Substitutions in a minibinder against a C_GCAxxG_C_C family protein

The starting design is an 80-residue minibinder that sits against a C_GCAxxG_C_C family protein from Kiritimatiellota, or possibly one domain of it.

Target: MEPLKKTEQLIETGFFSDRDFNCAESVLAAANKTYGWELPHDALKLASGFGGGVGGQELLCGALSGGVMALGKLFVQDRAHESNLIKTIIQEYFDLFEKEMGSNECAPLKEMHRTESEGCLQVIQASTRCLDRIVEKYQAQLNGS

Starting design: MKLSPKLERFVKYGQDHLRREARRQGARDLADFPEAEAEKTINELASNIPNMSEAEKAIFRRAMMEAYREDARENRRARQ

Modelled complex:
Amino acid sequence: MEPLKKTEQLIETGFFSDRDFNCAESVLAAANKTYGWELPHDALKLASGFGGGVGGQELLCGALSGGVMALGKLFVQDRAHESNLIKTIIQEYFDLFEKEMGSNECAPLKEMHRTESEGCLQVIQASTRCLDRIVEKYQAQLNGS
Amino acid sequence: MKLSPKLERFVKYGQDHLRREARRQGARDLADFPEAEAEKTINELASNIPNMSEAEKAIFRRAMMEAYREDARENRRARQ
Repeated sequence: MEPLKKTEQLIETGFFSDRDFNCAESVLAAANKTYGWELPHDALKLASGFGGGVGGQELLCGALSGGVMALGKLFVQDRAHESNLIKTIIQEYFDLFEKEMGSNECAPLKEMHRTESEGCLQVIQASTRCLDRIVEKYQAQLNGS
Repeated sequence: MKLSPKLERFVKYGQDHLRREARRQGARDLADFPEAEAEKTINELASNIPNMSEAEKAIFRRAMMEAYREDARENRRARQ
């Protein structure tokens, strides 16, 4: 039986580094491939502005932004106010990530976890690991499943 | 305690994390967050930060506990 690390495993193969993607693009693109969405290029560009903590401002982590986009696609049927499900899922996603990494903000995350050899790979890996855990927990509630 | 500029920043980041974790667990502030929970949170954070050597992690843990206790004392005083 395959392990629960579907999206994280794709990131570990170098998917991010081969494409010169920022963190948000990397997470969304990895989810796109993992779940077979075949998103058009224009849809993937929606993630581009979230890199560097939203336009380089070092605010919200870009890897988390990419995960939010992926979770929205996975769990929202029509719109945000259809239920409280997506809000609950995003809150739990952030709680898992922050417990592991110590922050949800780009600047502290880069300083604590960015290395010369790997850049922000550990941050991206944590984002995708938390994404995979959330998908497993809420698997019965996936839209389009 | 005198900290390198790097560790001063890491302690600031760590204190922000600790306050958020306390709020997530229902504490109003660190005066309401038990010392054992703070120490557990600090140890888990330190274990996950690759940009500290083992010597730096030891200093970080001590500095974080000191900052936690000072923050908790300040909050207790403010409530009186």

The binder's first helix lies along target residues from Asp95 to Met112, with binder Arg9 and Arg20 forming salt bridges to target Glu111 and Glu98. Its second helix reaches target Lys99 and Glu100, and the following loop meets target Met112 and His113. All structures and outcomes here are computed, not measured. Each mutant is made from, and compared with, the best design so far, called the current lead.

1. After I49F, the binder shows a predicted gain in affinity over the starting design. Like isoleucine, the phenylalanine packs against target Met112, and its ring may cover more of that nonpolar side chain. Binder His17 gains a hydrogen bond to target Glu98, although binder Asn51 loses contacts. This mutant becomes the current lead.

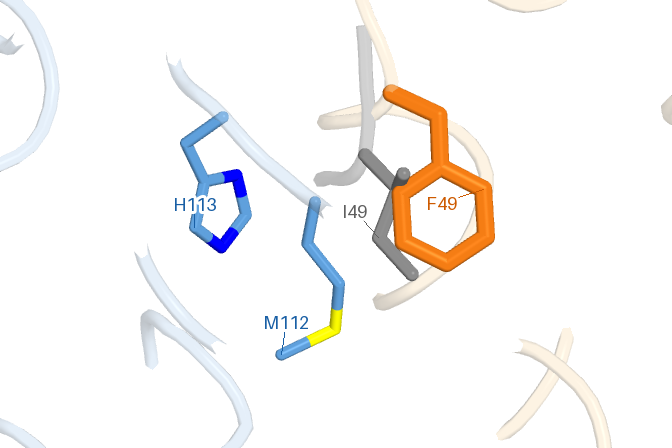
I49F beside target Met112 and His113, with the old side chain gray, the new one orange and target residues blue. Here and below, any dashes link polar atoms that lie close in one sampled model; the text goes by what most predictions agree on, which may be fewer bonds.

2. For H17N+E21L+L45S, predicted binding goes up sharply. Binder Asn17 hydrogen-bonds to the backbone of target Glu98, where histidine bonded to the side chain. Binder Leu21 trades a salt bridge with target Lys99 for packing against Asp95, Glu98 and Lys99, plausibly helped by removing an acid from an acidic neighborhood. Position 45 of the binder only grazes the target, before and after. Individual contributions are unresolved, and all three substitutions are carried forward.

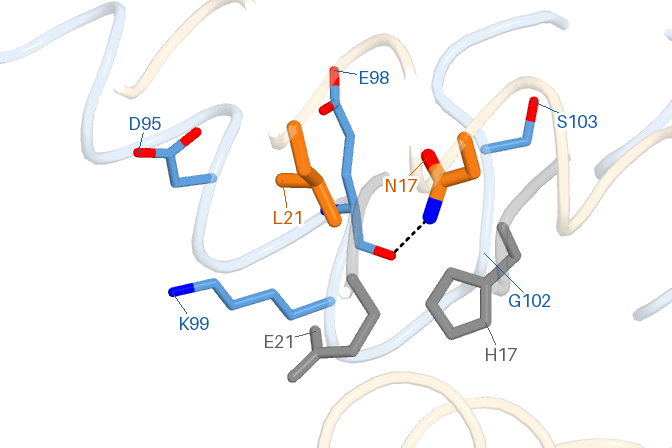
H17N and E21L with target Asp95, Glu98, Lys99, Gly102 and Ser103.

3. Mutant R20N gives predicted parity with the current lead, which is retained. The arginine packs against target Asn104, whereas asparagine merely brushes Glu98 and Asn104, suggesting that this packing adds little.

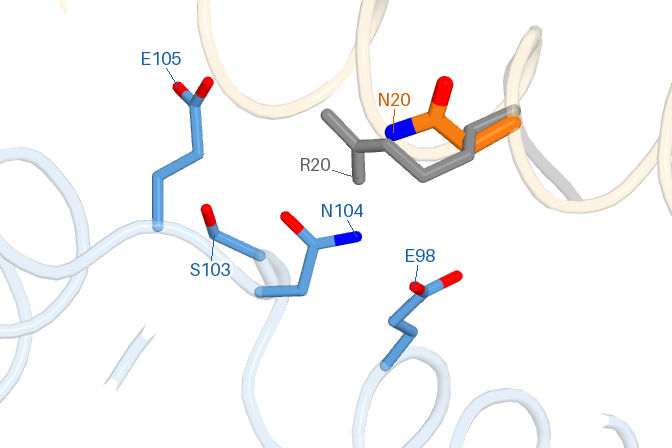
R20N with target Glu98, Ser103, Asn104 and Glu105.

4. If P50D is introduced, binding is expected to weaken. In this binder loop, aspartate hydrogen-bonds to target His113 and, backbone to backbone, to Met112, but loses proline's contact with Gln122. Binder Tyr13 and Phe49 also lose packing. The new bonds may not repay the cost of partly burying a charge.

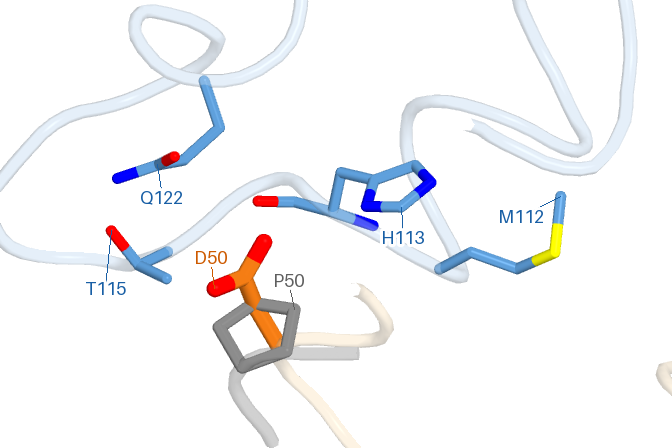
P50D with target Met112, His113, Thr115 and Gln122.

5. With R24L+S45H+P50Q, the binder is predicted to hold the target less firmly. Binder Leu24 touches target Asp95 but cannot keep arginine's salt bridges to Asp95 and Glu98, a plausible cost. Binder His45 and Gln50 add hydrogen bonds to the target backbone, evidently without making up the difference.

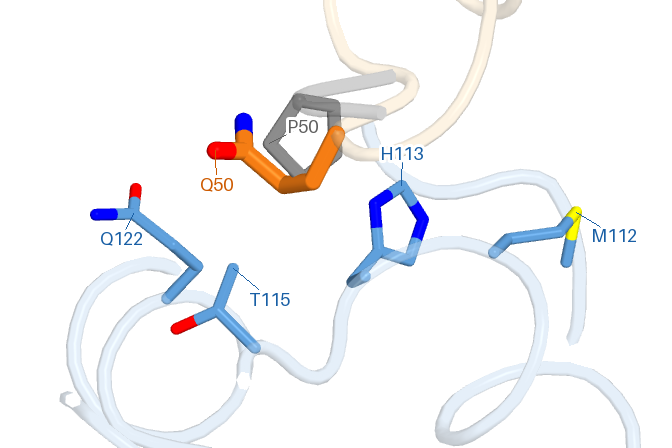
P50Q with target Met112, His113, Thr115 and Gln122.

6. The predicted affinity of R24E+P50L comes out far behind the current lead. Binder Leu50 preserves proline's packing and adds a backbone bond to target Met112. Binder Glu24, however, puts a negative charge beside target Asp95 and Glu98, making repulsion the likelier explanation.

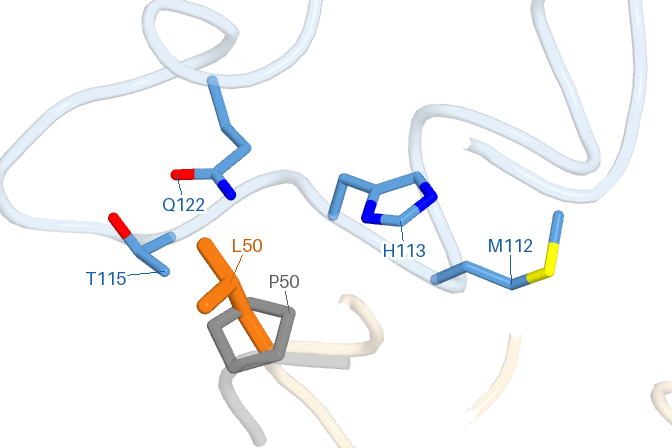
P50L with target Met112, His113, Thr115 and Gln122.

7. After L21R+F49L, the binder shows a predicted loss in affinity. Binder Arg21 gains a salt bridge to target Asp95 but brings positive charge near Lys99. Binder Leu49 keeps target Met112 and loses His113. Either substitution could be responsible.

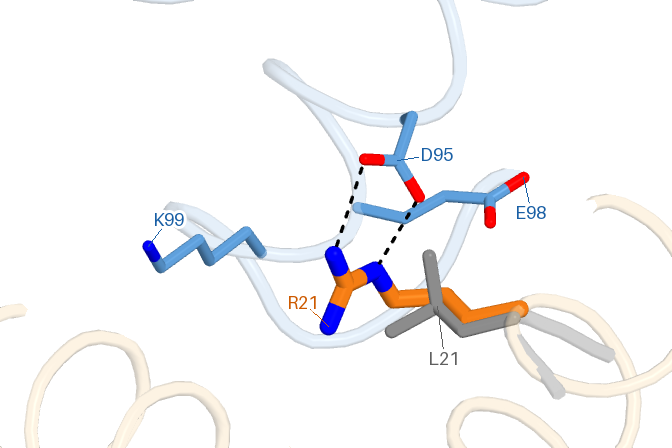
L21R with target Asp95, Glu98 and Lys99.

8. For L21Q+T41W, predicted binding goes down steeply. The replaced leucine and threonine both pack against target Lys99, so a polar amide and a bulky indole could disrupt that patch. The mutant has no reliable modelled placement, leaving this conjectural.

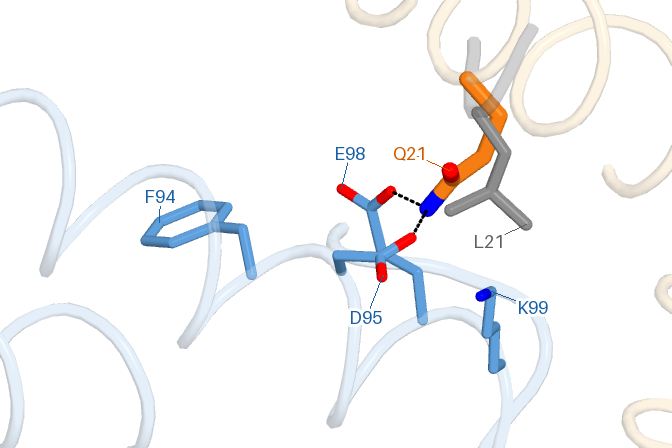
L21Q with target Phe94, Asp95, Glu98 and Lys99.

9. Mutant R9H+R20E+P50S gives a large predicted loss in affinity. Binder His9 lacks arginine's salt bridge to target Glu111, and binder Glu20 makes no stable contact. The binder docks differently, with its Ser50 bonding to target Glu100, so the loss cannot be traced to one site.

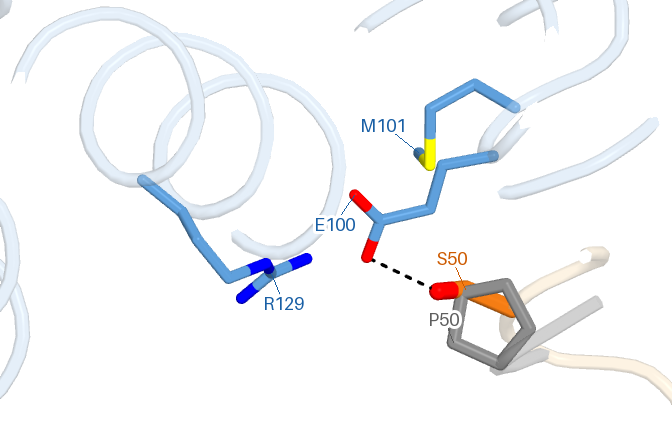
P50S with target Glu100, Met101 and Arg129, the old binder laid onto the new pose.

10. If R20M+R24G+T41I is introduced, binding is expected to weaken. Binder Met20 and Ile41 retain packing against target Asn104 and Lys99, respectively. Glycine removes the salt bridges of binder Arg24 and may also loosen the helix, making it the main suspect.

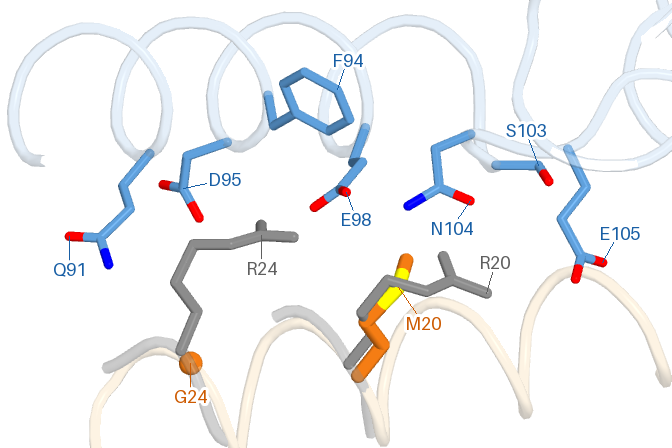
R20M and R24G with target residues including Gln91, Asp95, Glu98 and Asn104.

11. With F49H, the binder is predicted to hold the target less firmly. Histidine still packs against target Met112 and hydrogen-bonds to its backbone, but loses contact with target His113. A nonpolar side chain appears to suit this spot better than a polar ring.

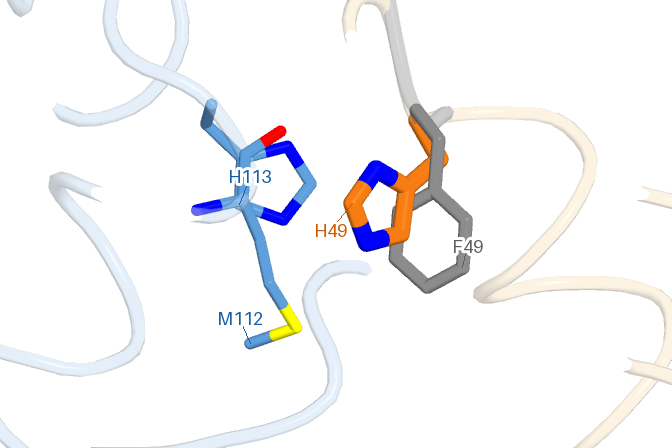
F49H with target Met112 and His113.

12. The predicted affinity of F49I+P50V comes out ahead of the current lead. The restored binder Ile49 packs against target Met112 and His113. Unlike proline, binder Val50 has a backbone NH, and it bonds to the Met112 backbone, while binder Asn51 regains its contacts with target Glu111 and Met112. Aspartate, glutamine and leucine at position 50 make that backbone bond too, so it is not enough alone, and the two branched side chains may fit well together. Both substitutions are carried forward.

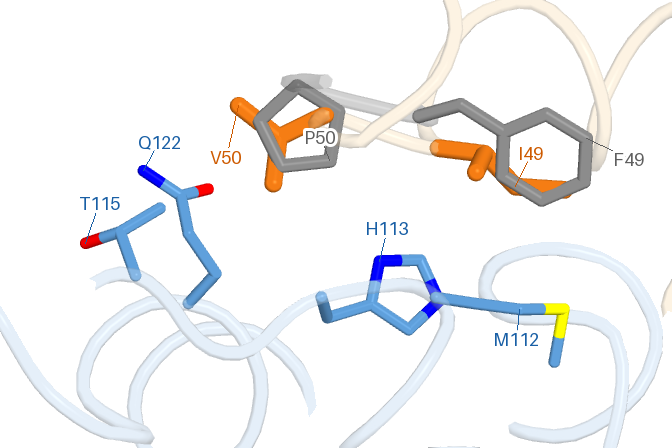
F49I and P50V with target Met112, His113, Thr115 and Gln122.

13. After R9W+Y13L, the binder shows a large predicted loss in affinity. Binder Trp9 offers target Glu111 a hydrogen bond in place of a salt bridge. Binder Leu13 keeps only target Pro108, giving up tyrosine's packing on Glu111 and Met112 and its hydrogen bond to Glu111. Together these changes probably loosen this end of the helix.

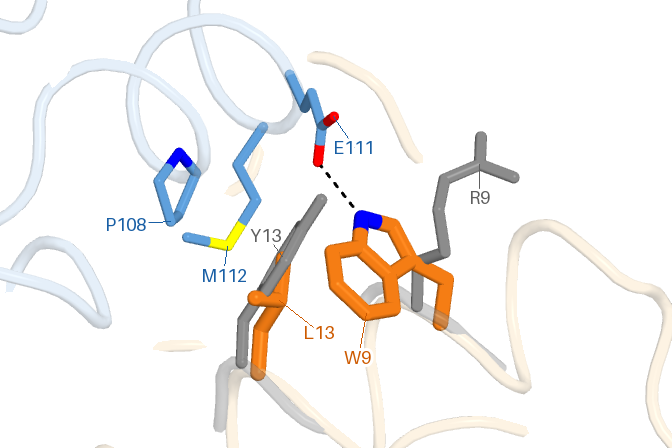
R9W and Y13L with target Pro108, Glu111 and Met112.

14. For R20E+R24H+E44D, predicted binding goes down markedly. No dependable pose emerges, so new contacts cannot be read. Removing two arginines and adding an acid would be expected to suit target Asp95 and Glu98 poorly.

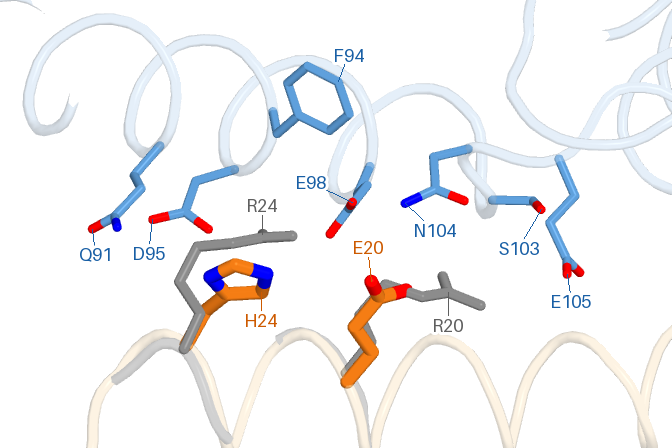
R20E and R24H near target Asp95, Glu98 and Asn104, the mutant laid onto the earlier design's pose.

15. Mutant F10I+E37Y gives a predicted loss in affinity. Binder Ile10 keeps target Met112 but lacks phenylalanine's reach to Glu111. Binder Tyr37 forfeits glutamate's salt bridge to target Lys99 and finds no lasting replacement. Both losses may contribute.

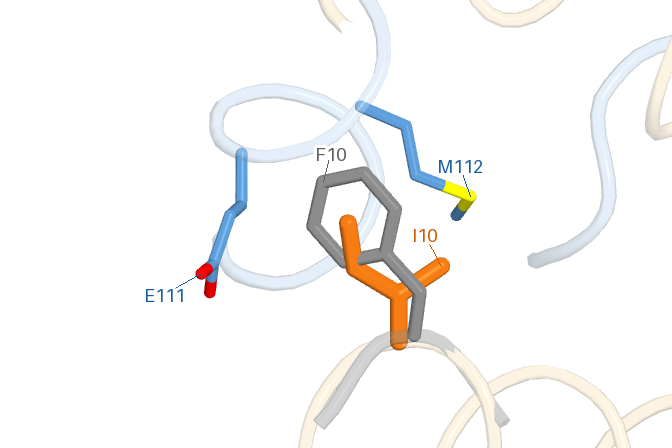
F10I with target Glu111 and Met112.

16. If N17L+L21A+E44D is introduced, binding is expected to weaken greatly. The leucine at binder position 17 cannot make asparagine's hydrogen bonds to the backbone of target Glu98 and Ser103. Binder Ala21 and Asp44, both shorter than the residues they replace, hardly reach target Lys99. The middle of the interface thus appears to lose both bonding and packing.

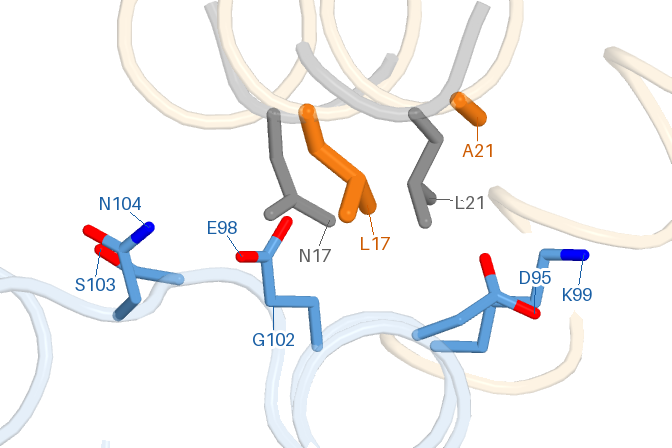
N17L and L21A with target residues including Asp95, Glu98, Lys99 and Ser103.

17. With N17H+N51K, the binder is predicted to hold the target far less firmly. Both replaced asparagines hydrogen-bond to the target backbone, binder Asn51 at Glu111, Met112 and Arg114. Larger side chains may not fit these close approaches, but the modelled pose is too uncertain to tell.

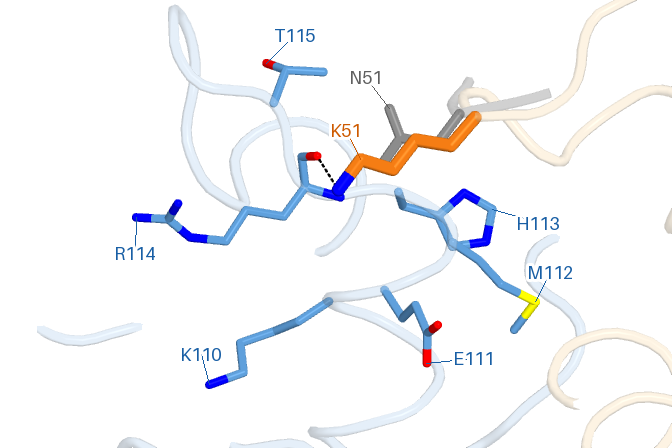
N51K with target residues Lys110 through Thr115.

18. The predicted affinity of N17D+I49F comes out far behind the current lead. Binder Asp17 has asparagine's shape but no amide to donate hydrogen bonds, and its charge lies near target Glu98. Binder Phe49 keeps isoleucine's partners, although neighboring Asn51 loses its hold on target Met112. Aspartate is the likelier cause, but the mutant does not isolate it.

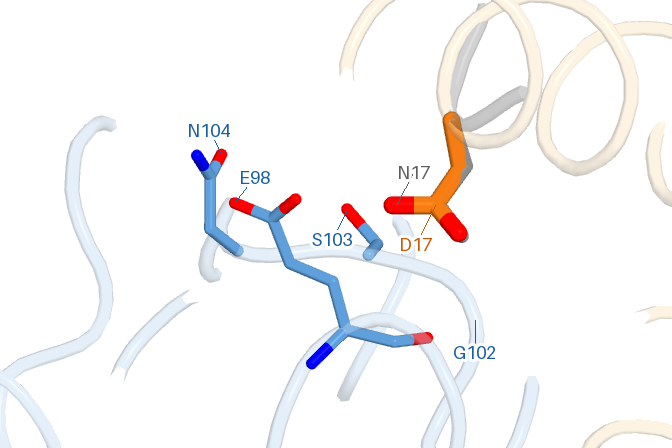
N17D with target Glu98, Gly102, Ser103 and Asn104.

19. After L21Y+Q25L+E44D, the binder shows a large predicted loss in affinity. Binder Tyr21 keeps target Asp95 and Lys99 but loses Glu98, and binder Leu25 loses glutamine's faint touch on Lys99. Binder Asp44 scarcely reaches target Lys99 and Glu100, while binder Thr41 leaves Lys99 and binder Lys40 brings like charge near it. Poorer packing around this lysine may explain the result.

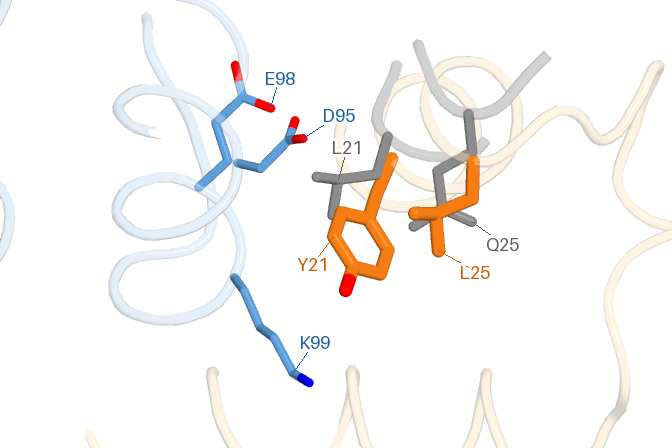
L21Y and Q25L with target Asp95, Glu98 and Lys99.

The best design overall is mutant 12, which differs from the start by H17N+E21L+L45S+P50V. It has a confidently modelled interface and far stronger predicted binding than the starting design.

Final design: MKLSPKLERFVKYGQDNLRRLARRQGARDLADFPEAEAEKTINESASNIVNMSEAEKAIFRRAMMEAYREDARENRRARQ

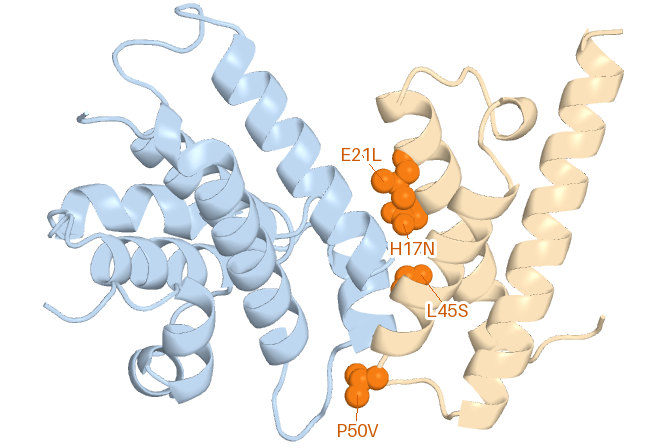
The final complex, with the target pale blue, the binder pale orange and side chains that differ from the start as orange spheres.

The predictions favor a binder that engages the following patches, although most positions are tested only in combination. Around target Pro108, Glu111 and Met112, they favor binder Arg9 for a salt bridge and the aromatic Phe10 and Tyr13 for packing. Around target Asp95, Glu98 and Lys99, they favor a small neutral amide at binder position 17 to bond to the backbone, a leucine at 21 and a positive arginine at 24. Binder Glu37, Thr41 and Glu44 complete the contacts with target Lys99, while binder position 20 tolerates asparagine in place of arginine. Along target Met112 to Thr115, they favor nonpolar residues at binder positions 49 and 50, best as isoleucine with valine, followed by Asn51 bonding to the backbone. They disfavor acids at binder positions 17, 24 and 50, histidine at 49, and changes that thin the packing around target Lys99, and they do not reliably reward an added hydrogen bond or salt bridge that comes at the cost of existing packing.